The target was a sigma-70 family RNA polymerase sigma factor from Curtobacterium.

Target sequence: MHHTHSDDQLASIAFTTAYRQHSVGLRRFVGAIILDRYMAEDVVHETYLELWRHPERFDPTRADLQSWLRTIAHRRAVDRIRSTQSARDRDVRVGTRDHHDVDRSSDQWDAVFGRPELRAALATLTTKQRDAVVLRYLGEHSTPEVAEHLGVSVGTAKTRVRDGLLALRVQLHEPSSVA

Starting minibinder sequence: MSSEEMYRYFRKLVRELWEDLTEEQRELLREIARDWPRMSRRTKAWVIIALTALLREARPRRRRRRGR

All structures and binding effects described here were computed, and none was measured.

## Candidate 1

Changing the binder's tyrosine 9 to glutamate and alanine 45 to methionine weakened predicted affinity. Tyr9, in helix 1, had rested on the target's Pro60 and Thr61, and Ala45, in helix 3, against its Pro55 and Glu56. The variant could not be placed reliably. Glutamate may have been a poor replacement for a ring lying on proline, or methionine may have crowded a close fit.

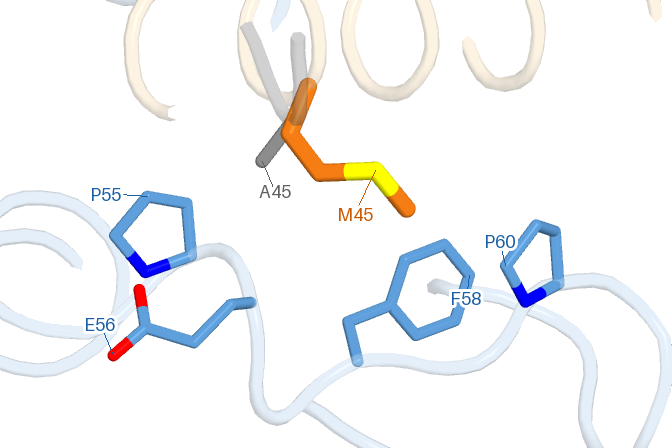
Alanine 45 to methionine near target Pro55 and Glu56, with the old side chain gray, the new one orange and target residues blue. Here and below, any dashes link polar atoms that lie close in one sampled model; some don't hold up in repeat predictions, and the text doesn't count them.

## Candidate 2

The variant with methionine 1 to tyrosine and tyrosine 9 to tryptophan was predicted to bind less favorably than the baseline, still the starting design. The binder's Met1 had lain against target Asp59 and Pro60, sharing that proline with Tyr9. No dependable pose emerged, perhaps because this loop could not accommodate larger rings.

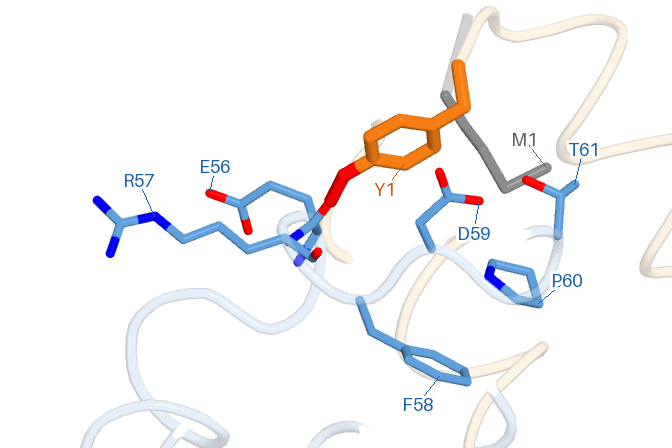
Methionine 1 to tyrosine near target Asp59, Pro60 and Thr61.

## Candidate 3

The substitutions proline 37 to aspartate and arginine 42 to glutamine enhanced predicted affinity, and both entered the baseline. Binder Arg42, in helix 3, had hydrogen-bonded to the backbone of target Trp52 and Arg53. Gln42 kept the Arg53 bond and the packing on target Pro55, but lost the Trp52 bond. Position 37, in helix 2, made no lasting target contact in either form, so the contacts did not explain the gain.

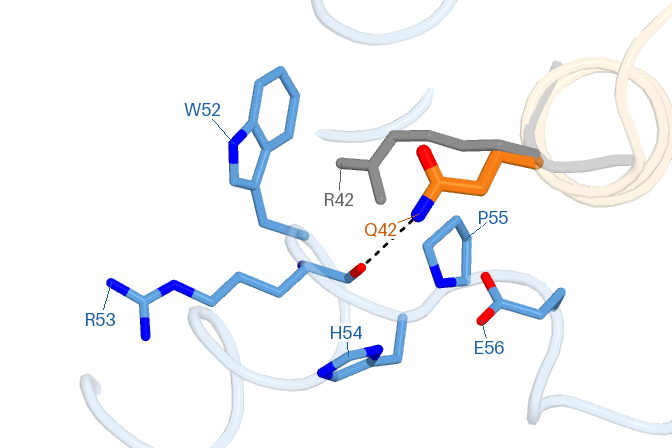
Arginine 42 to glutamine beside target Trp52, Arg53 and Pro55.

## Candidate 4

With methionine 1 to tyrosine, arginine 41 to tyrosine, tryptophan 46 to valine and glutamate 57 to tyrosine, predicted affinity fell sharply. Binder Trp46 had nestled among the target's Leu10, Ala11, Ala14, Phe15, Leu51, Trp52 and Pro55, whereas Arg41 and Glu57 only grazed the target. Valine is too small to fill such a broad hydrophobic site. That was a plausible cause, though the pose was uncertain and no substitution was isolated.

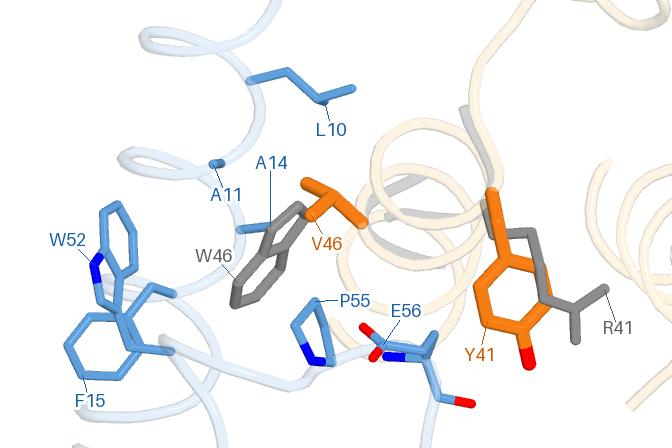
Tryptophan 46 to valine and arginine 41 to tyrosine, overlaid on the earlier pose near target Phe15, Trp52, Pro55 and Glu56.

## Candidate 5

Following methionine 39 to leucine and arginine 56 to alanine, predicted binding was greatly reduced. The binder's Met39 sat in a loop without steady target contact, but Arg56 had stretched along target Gln21 and His22. Alanine lacks that reach, which may explain why no trustworthy arrangement was found.

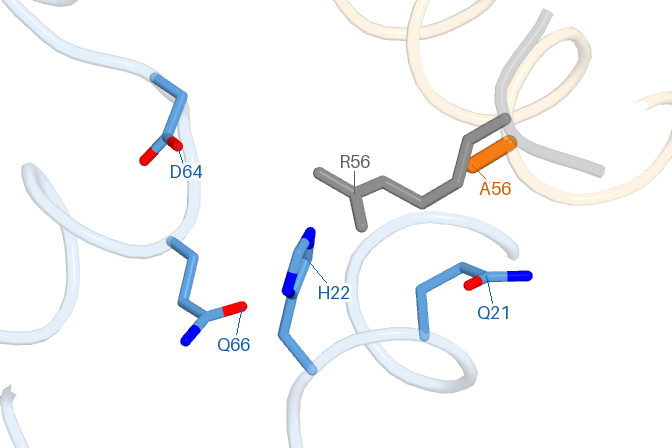
Arginine 56 to alanine near target Gln21, His22 and Gln66.

## Candidate 6

Changing tyrosine 9 to glutamate and threonine 43 to glutamate weakened predicted affinity severely, leaving the pose unresolved. Binder Thr43 had brushed target Asp7 and Leu10, so a glutamate there risked repulsion from the aspartate. The variant also gave up the Tyr9 ring that had covered target Pro60.

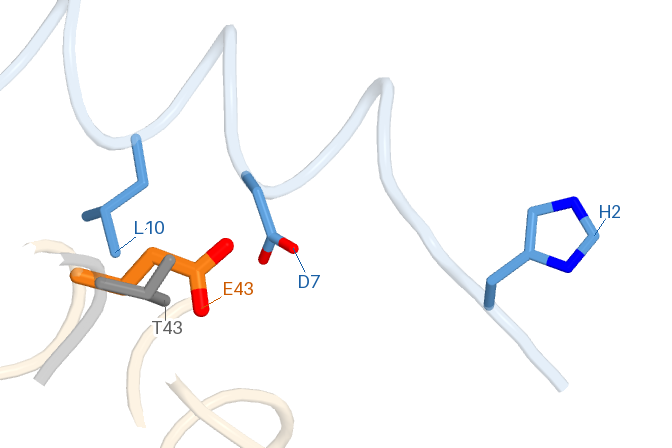
Threonine 43 to glutamate near target Asp7 and Leu10.

## Candidate 7

The variant with leucine 28 to alanine and isoleucine 49 to alanine was predicted to bind far less favorably than the baseline. Binder Ile49 had packed against target Pro55 and Phe58, and alanine probably left that nonpolar surface poorly covered. Leu28, in helix 2, had no regular target contact, although it might have supported the binder's fold. The new binding geometry was unclear.

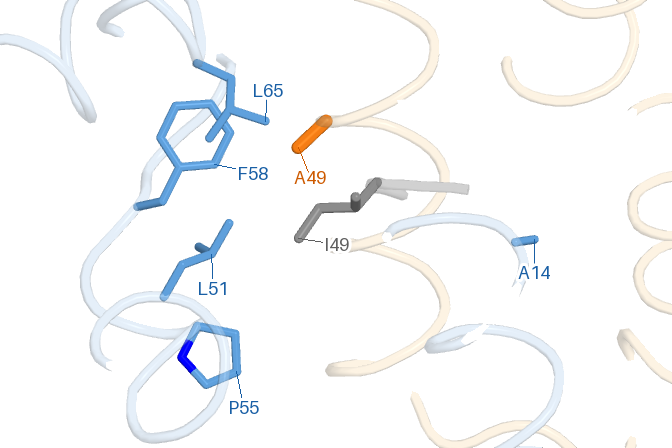
Isoleucine 49 to alanine beside target Pro55 and Phe58.

## Candidate 8

The substitutions arginine 41 to proline, glutamine 42 to arginine, arginine 56 to glutamate and glutamate 57 to methionine reduced predicted affinity, with no reliable pose. Proline, which lacks a backbone hydrogen-bond donor, may have disturbed helix 3 just before binder residue 42 met target Arg53. Glu56 also shortened the binder side chain that had lain on target Gln21 and His22, and reversed its charge.

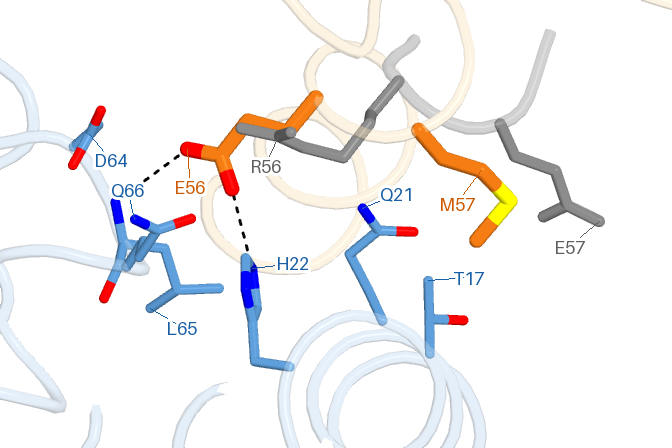
Arginine 56 to glutamate and glutamate 57 to methionine near target Thr17, Gln21 and His22.

## Candidate 9

With alanine 45 to leucine and isoleucine 48 to glycine, computed affinity dropped steeply and the binder's placement became doubtful. Leucine added bulk where Ala45 had fitted against target Pro55 and Glu56. Ile48 had only skimmed target Pro60, but glycine tends to destabilize helices and may have loosened the main binding helix.

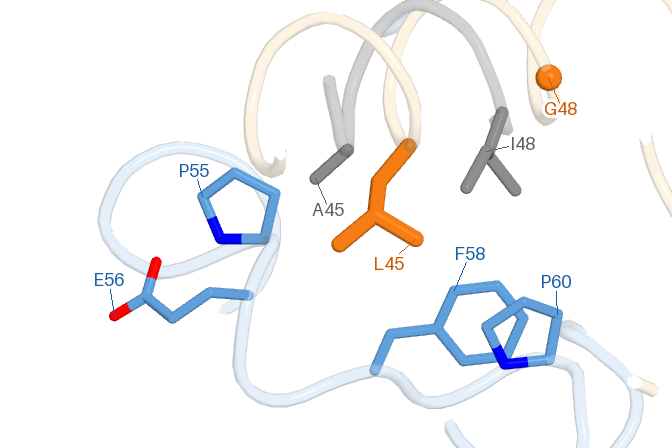
Alanine 45 to leucine and isoleucine 48 to glycine near target Pro55, Glu56 and Pro60.

## Candidate 10

Following isoleucine 49 to valine and arginine 63 to tyrosine, predicted binding was reduced. Arg63, in the binder's tail, had no stable target contact. Valine is only one carbon smaller than isoleucine, yet, like alanine, it may have fallen short of target Pro55 and Phe58. The pose was too uncertain to confirm this.

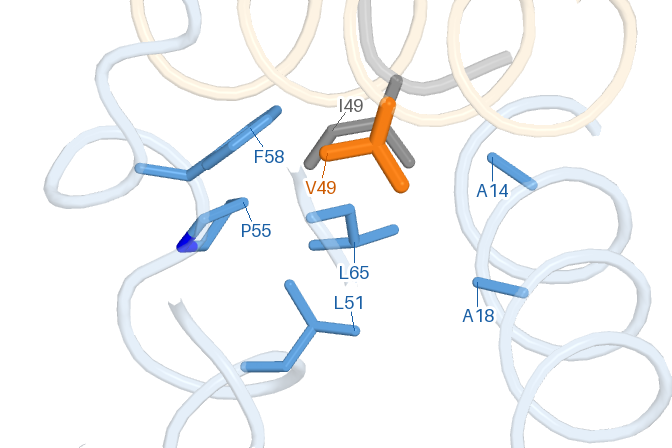
Isoleucine 49 to valine beside target Pro55 and Phe58.

## Candidate 11

Changing methionine 1 to histidine and tyrosine 9 to isoleucine greatly weakened predicted affinity, and no convincing pose remained. Both original binder residues had leaned on target Pro60. Isoleucine is hydrophobic but lacks a flat face, so this loop may have needed tyrosine's particular shape, or the flexibility of methionine.

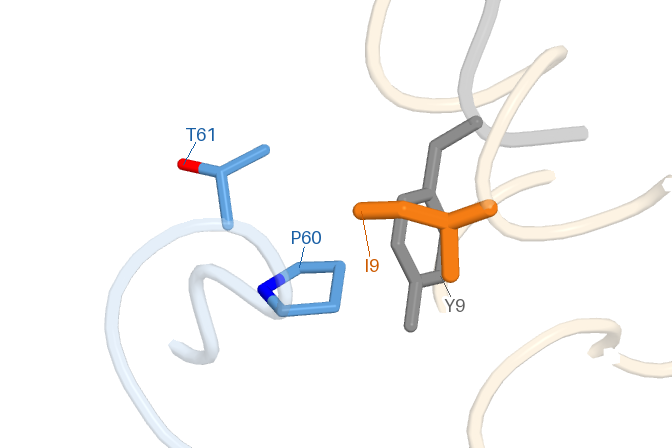
Tyrosine 9 to isoleucine beside target Pro60 and Thr61.

## Candidate 12

In simulations, the variant with tyrosine 9 to arginine, glutamate 31 to aspartate, isoleucine 32 to phenylalanine and tryptophan 46 to phenylalanine was predicted to bind much less favorably than the baseline. Binder positions 31 and 32 had no sustained target contact. Phe46 stayed aromatic but may have underfilled the site around target Phe15 and Trp52, while Arg9 removed the ring from target Pro60. The complex was poorly defined, and either loss could have mattered.

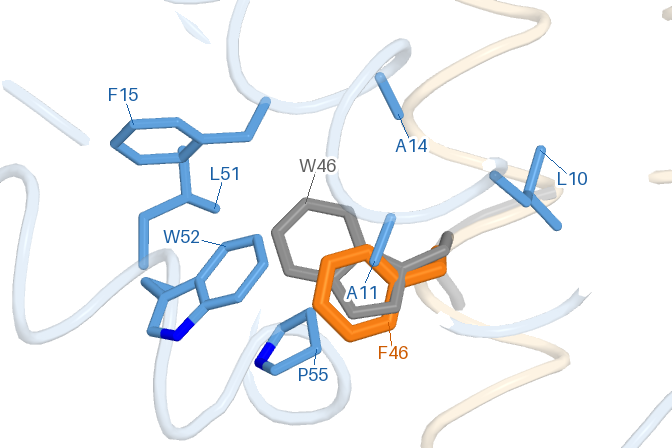
Tryptophan 46 to phenylalanine, overlaid on the earlier pose near target Phe15, Leu51 and Trp52.

## Candidate 13

The substitutions glutamate 31 to leucine, threonine 43 to aspartate, alanine 45 to glutamine and arginine 63 to alanine sharply reduced predicted affinity. Of these binder positions, only 43 and 45 had been touching the target. No credible pose resulted, but earlier possibilities recurred: an acid near target Asp7 and a larger side chain against target Pro55.

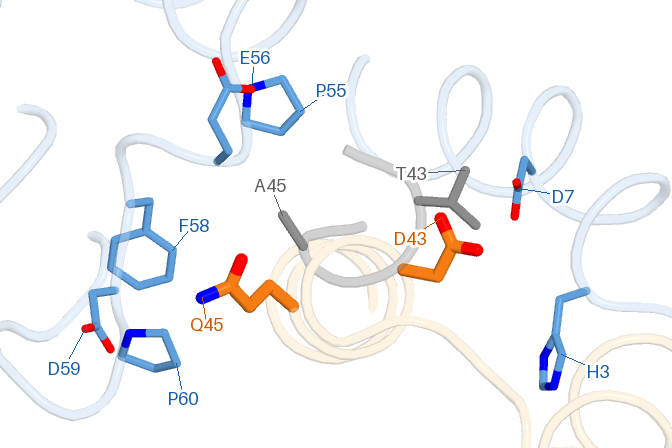
Alanine 45 to glutamine and threonine 43 to aspartate near target Pro55, Glu56 and Asp7.

## Candidate 14

With glutamate 31 to glutamine, glutamine 42 to arginine, threonine 52 to isoleucine and alanine 58 to valine, predicted affinity rose markedly, and all four joined the baseline. Binder Thr52 had made no steady contact, whereas Ile52 packed on target Phe58 and Pro60, a natural match for a nonpolar side chain. Arg42 regained its bond to the backbone of target Trp52, and the unchanged Thr43 formed a hydrogen bond with target Asp7. Gln31 and Val58 made no lasting target contact.

The added packing was an attractive explanation, but no substitution could take sole credit. Candidate 3 had, after all, improved while losing Arg42.

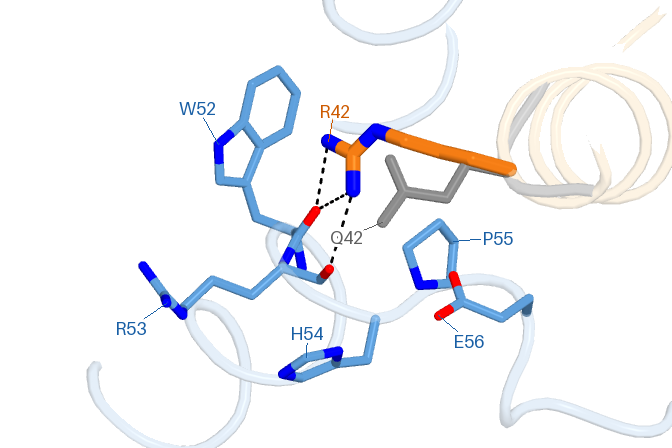
Glutamine 42 to arginine beside target Trp52, Arg53 and Pro55.

## Candidate 15

Following tyrosine 9 to tryptophan, arginine 42 to lysine, alanine 53 to methionine and glutamate 57 to leucine, predicted binding was much reduced, and the pose could not be trusted. Lysine kept the charge of binder Arg42 but perhaps not its hydrogen-bonding geometry at target Trp52 and Arg53. Methionine may have crowded the spot where Ala53 had touched target Thr17, and Trp9 again altered the ring on target Pro60.

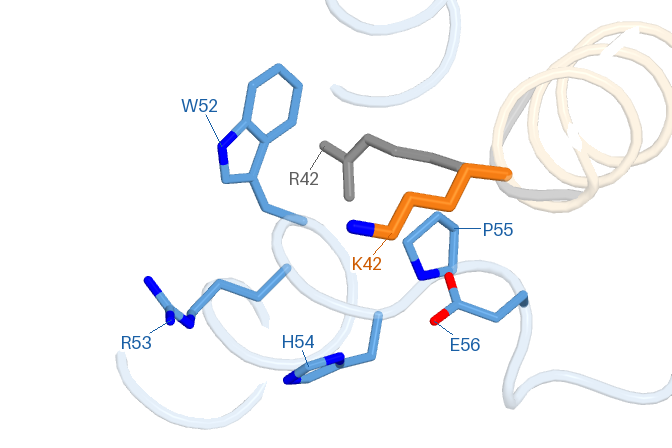
Arginine 42 to lysine, overlaid on the earlier pose near target Trp52, Arg53 and Pro55.

## Candidate 16

Changing methionine 1 to asparagine and glutamate 57 to aspartate weakened predicted affinity considerably, with no settled pose. Short, polar asparagine probably covered target Asp59 and Pro60 less well than methionine. Binder Glu57 had only lightly touched target Thr17, Arg20 and Gln21, but aspartate has less reach and favors helices less, so it may also have contributed.

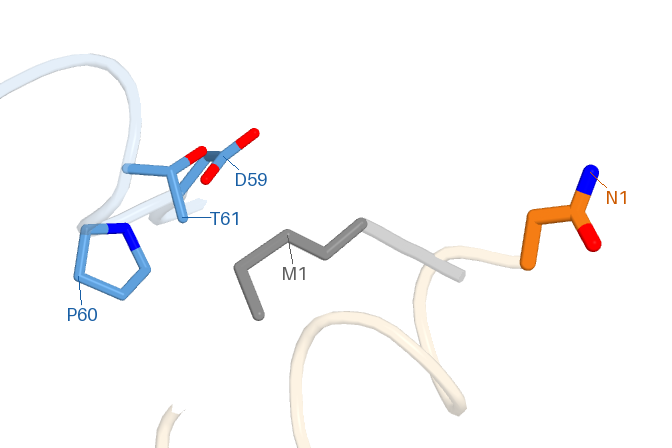
Methionine 1 to asparagine, overlaid on the earlier pose near target Asp59 and Pro60.

## Candidate 17

The variant with methionine 1 to tryptophan and alanine 53 to tryptophan was predicted to bind far less favorably than the baseline. Binder Trp1 retained the contacts with target Asp59 and Pro60, and Trp53 spread across target Ala14, Thr17, Ala18, His22 and Leu65. However, the backbone hydrogen bond from position 53 to target Gln21 disappeared. Binder Arg42 also lost its bond to target Arg53, and Arg56 its packing on Gln21. The bulky ring may have gained its contacts by displacing helix 3.

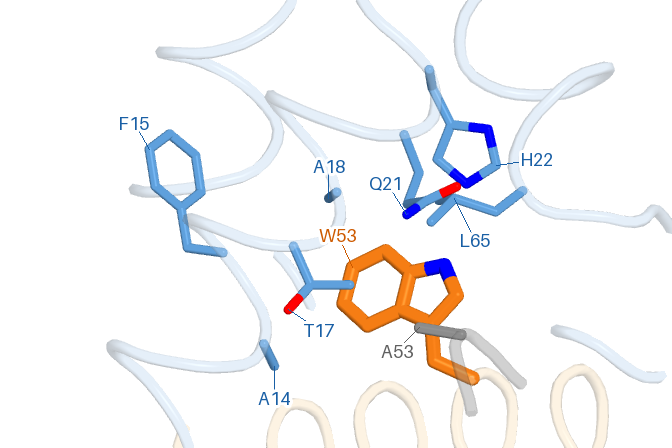
Alanine 53 to tryptophan among target Ala14, Thr17, Ala18, His22 and Leu65.

## Candidate 18

The substitutions leucine 28 to lysine and alanine 53 to asparagine enhanced predicted affinity, and both were kept. Binder Asn53 preserved the Thr17 packing and the backbone bond to Gln21 on the target. It added packing on target Ala18 and a hydrogen bond to the backbone of target Ala14. A compact amide seemed to suit this site, although Lys28, which had no steady target contact, may have helped indirectly.

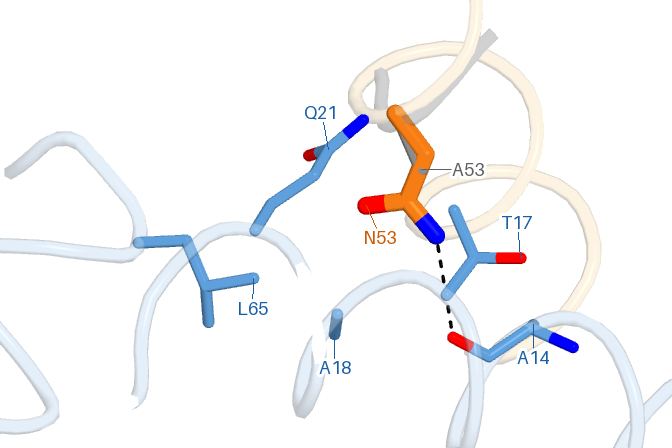
Alanine 53 to asparagine beside target Ala14, Thr17, Ala18 and Gln21.

## What the predictions favored

Candidate 18 was the best design, predicted to bind far better than the start, with a confidently modelled interface. It carried Lys28, Gln31, Asp37, Ile52, Asn53 and Val58, with Arg42 restored.

Final sequence: MSSEEMYRYFRKLVRELWEDLTEEQREKLRQIARDWDRMSRRTKAWVIIALINLLREVRPRRRRRRGR

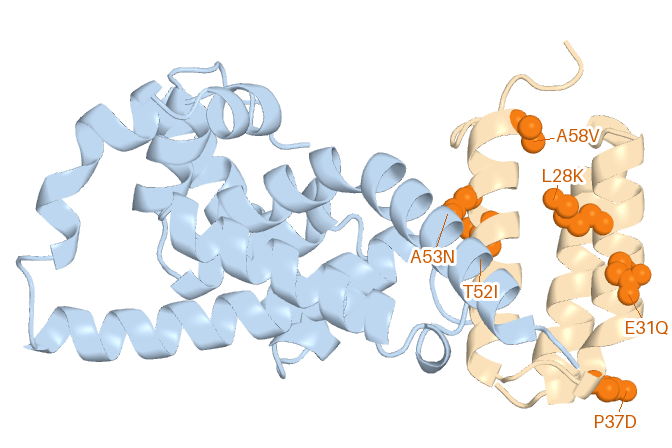
The final complex, with the target pale blue, the binder pale orange and side chains differing from the start as orange spheres.

Because substitutions always came in groups, each preference remained an inference. The predictions favored a hydrophobic center on helix 3: Trp46 in the site around target Phe15 and Trp52, Val47 on target Leu10, Ile49 on target Pro55 and Phe58, and Ile52 on target Phe58 and Pro60. Small Ala45 fitted against target Pro55, while Met1 and Tyr9 covered the target's Pro60 loop.

Around that center, they favored well-placed polar groups: arginine or glutamine at binder position 42 for the backbone of target Arg53, Thr43 for target Asp7, Asn53 for the backbone of target Ala14, and Arg56 and Glu57 beside target Gln21. They disfavored designs that shrank binder positions 46, 49 or 56, enlarged 45, put methionine or tryptophan at 53, placed an acid at 43, replaced Met1 or Tyr9, or introduced proline or glycine into helix 3.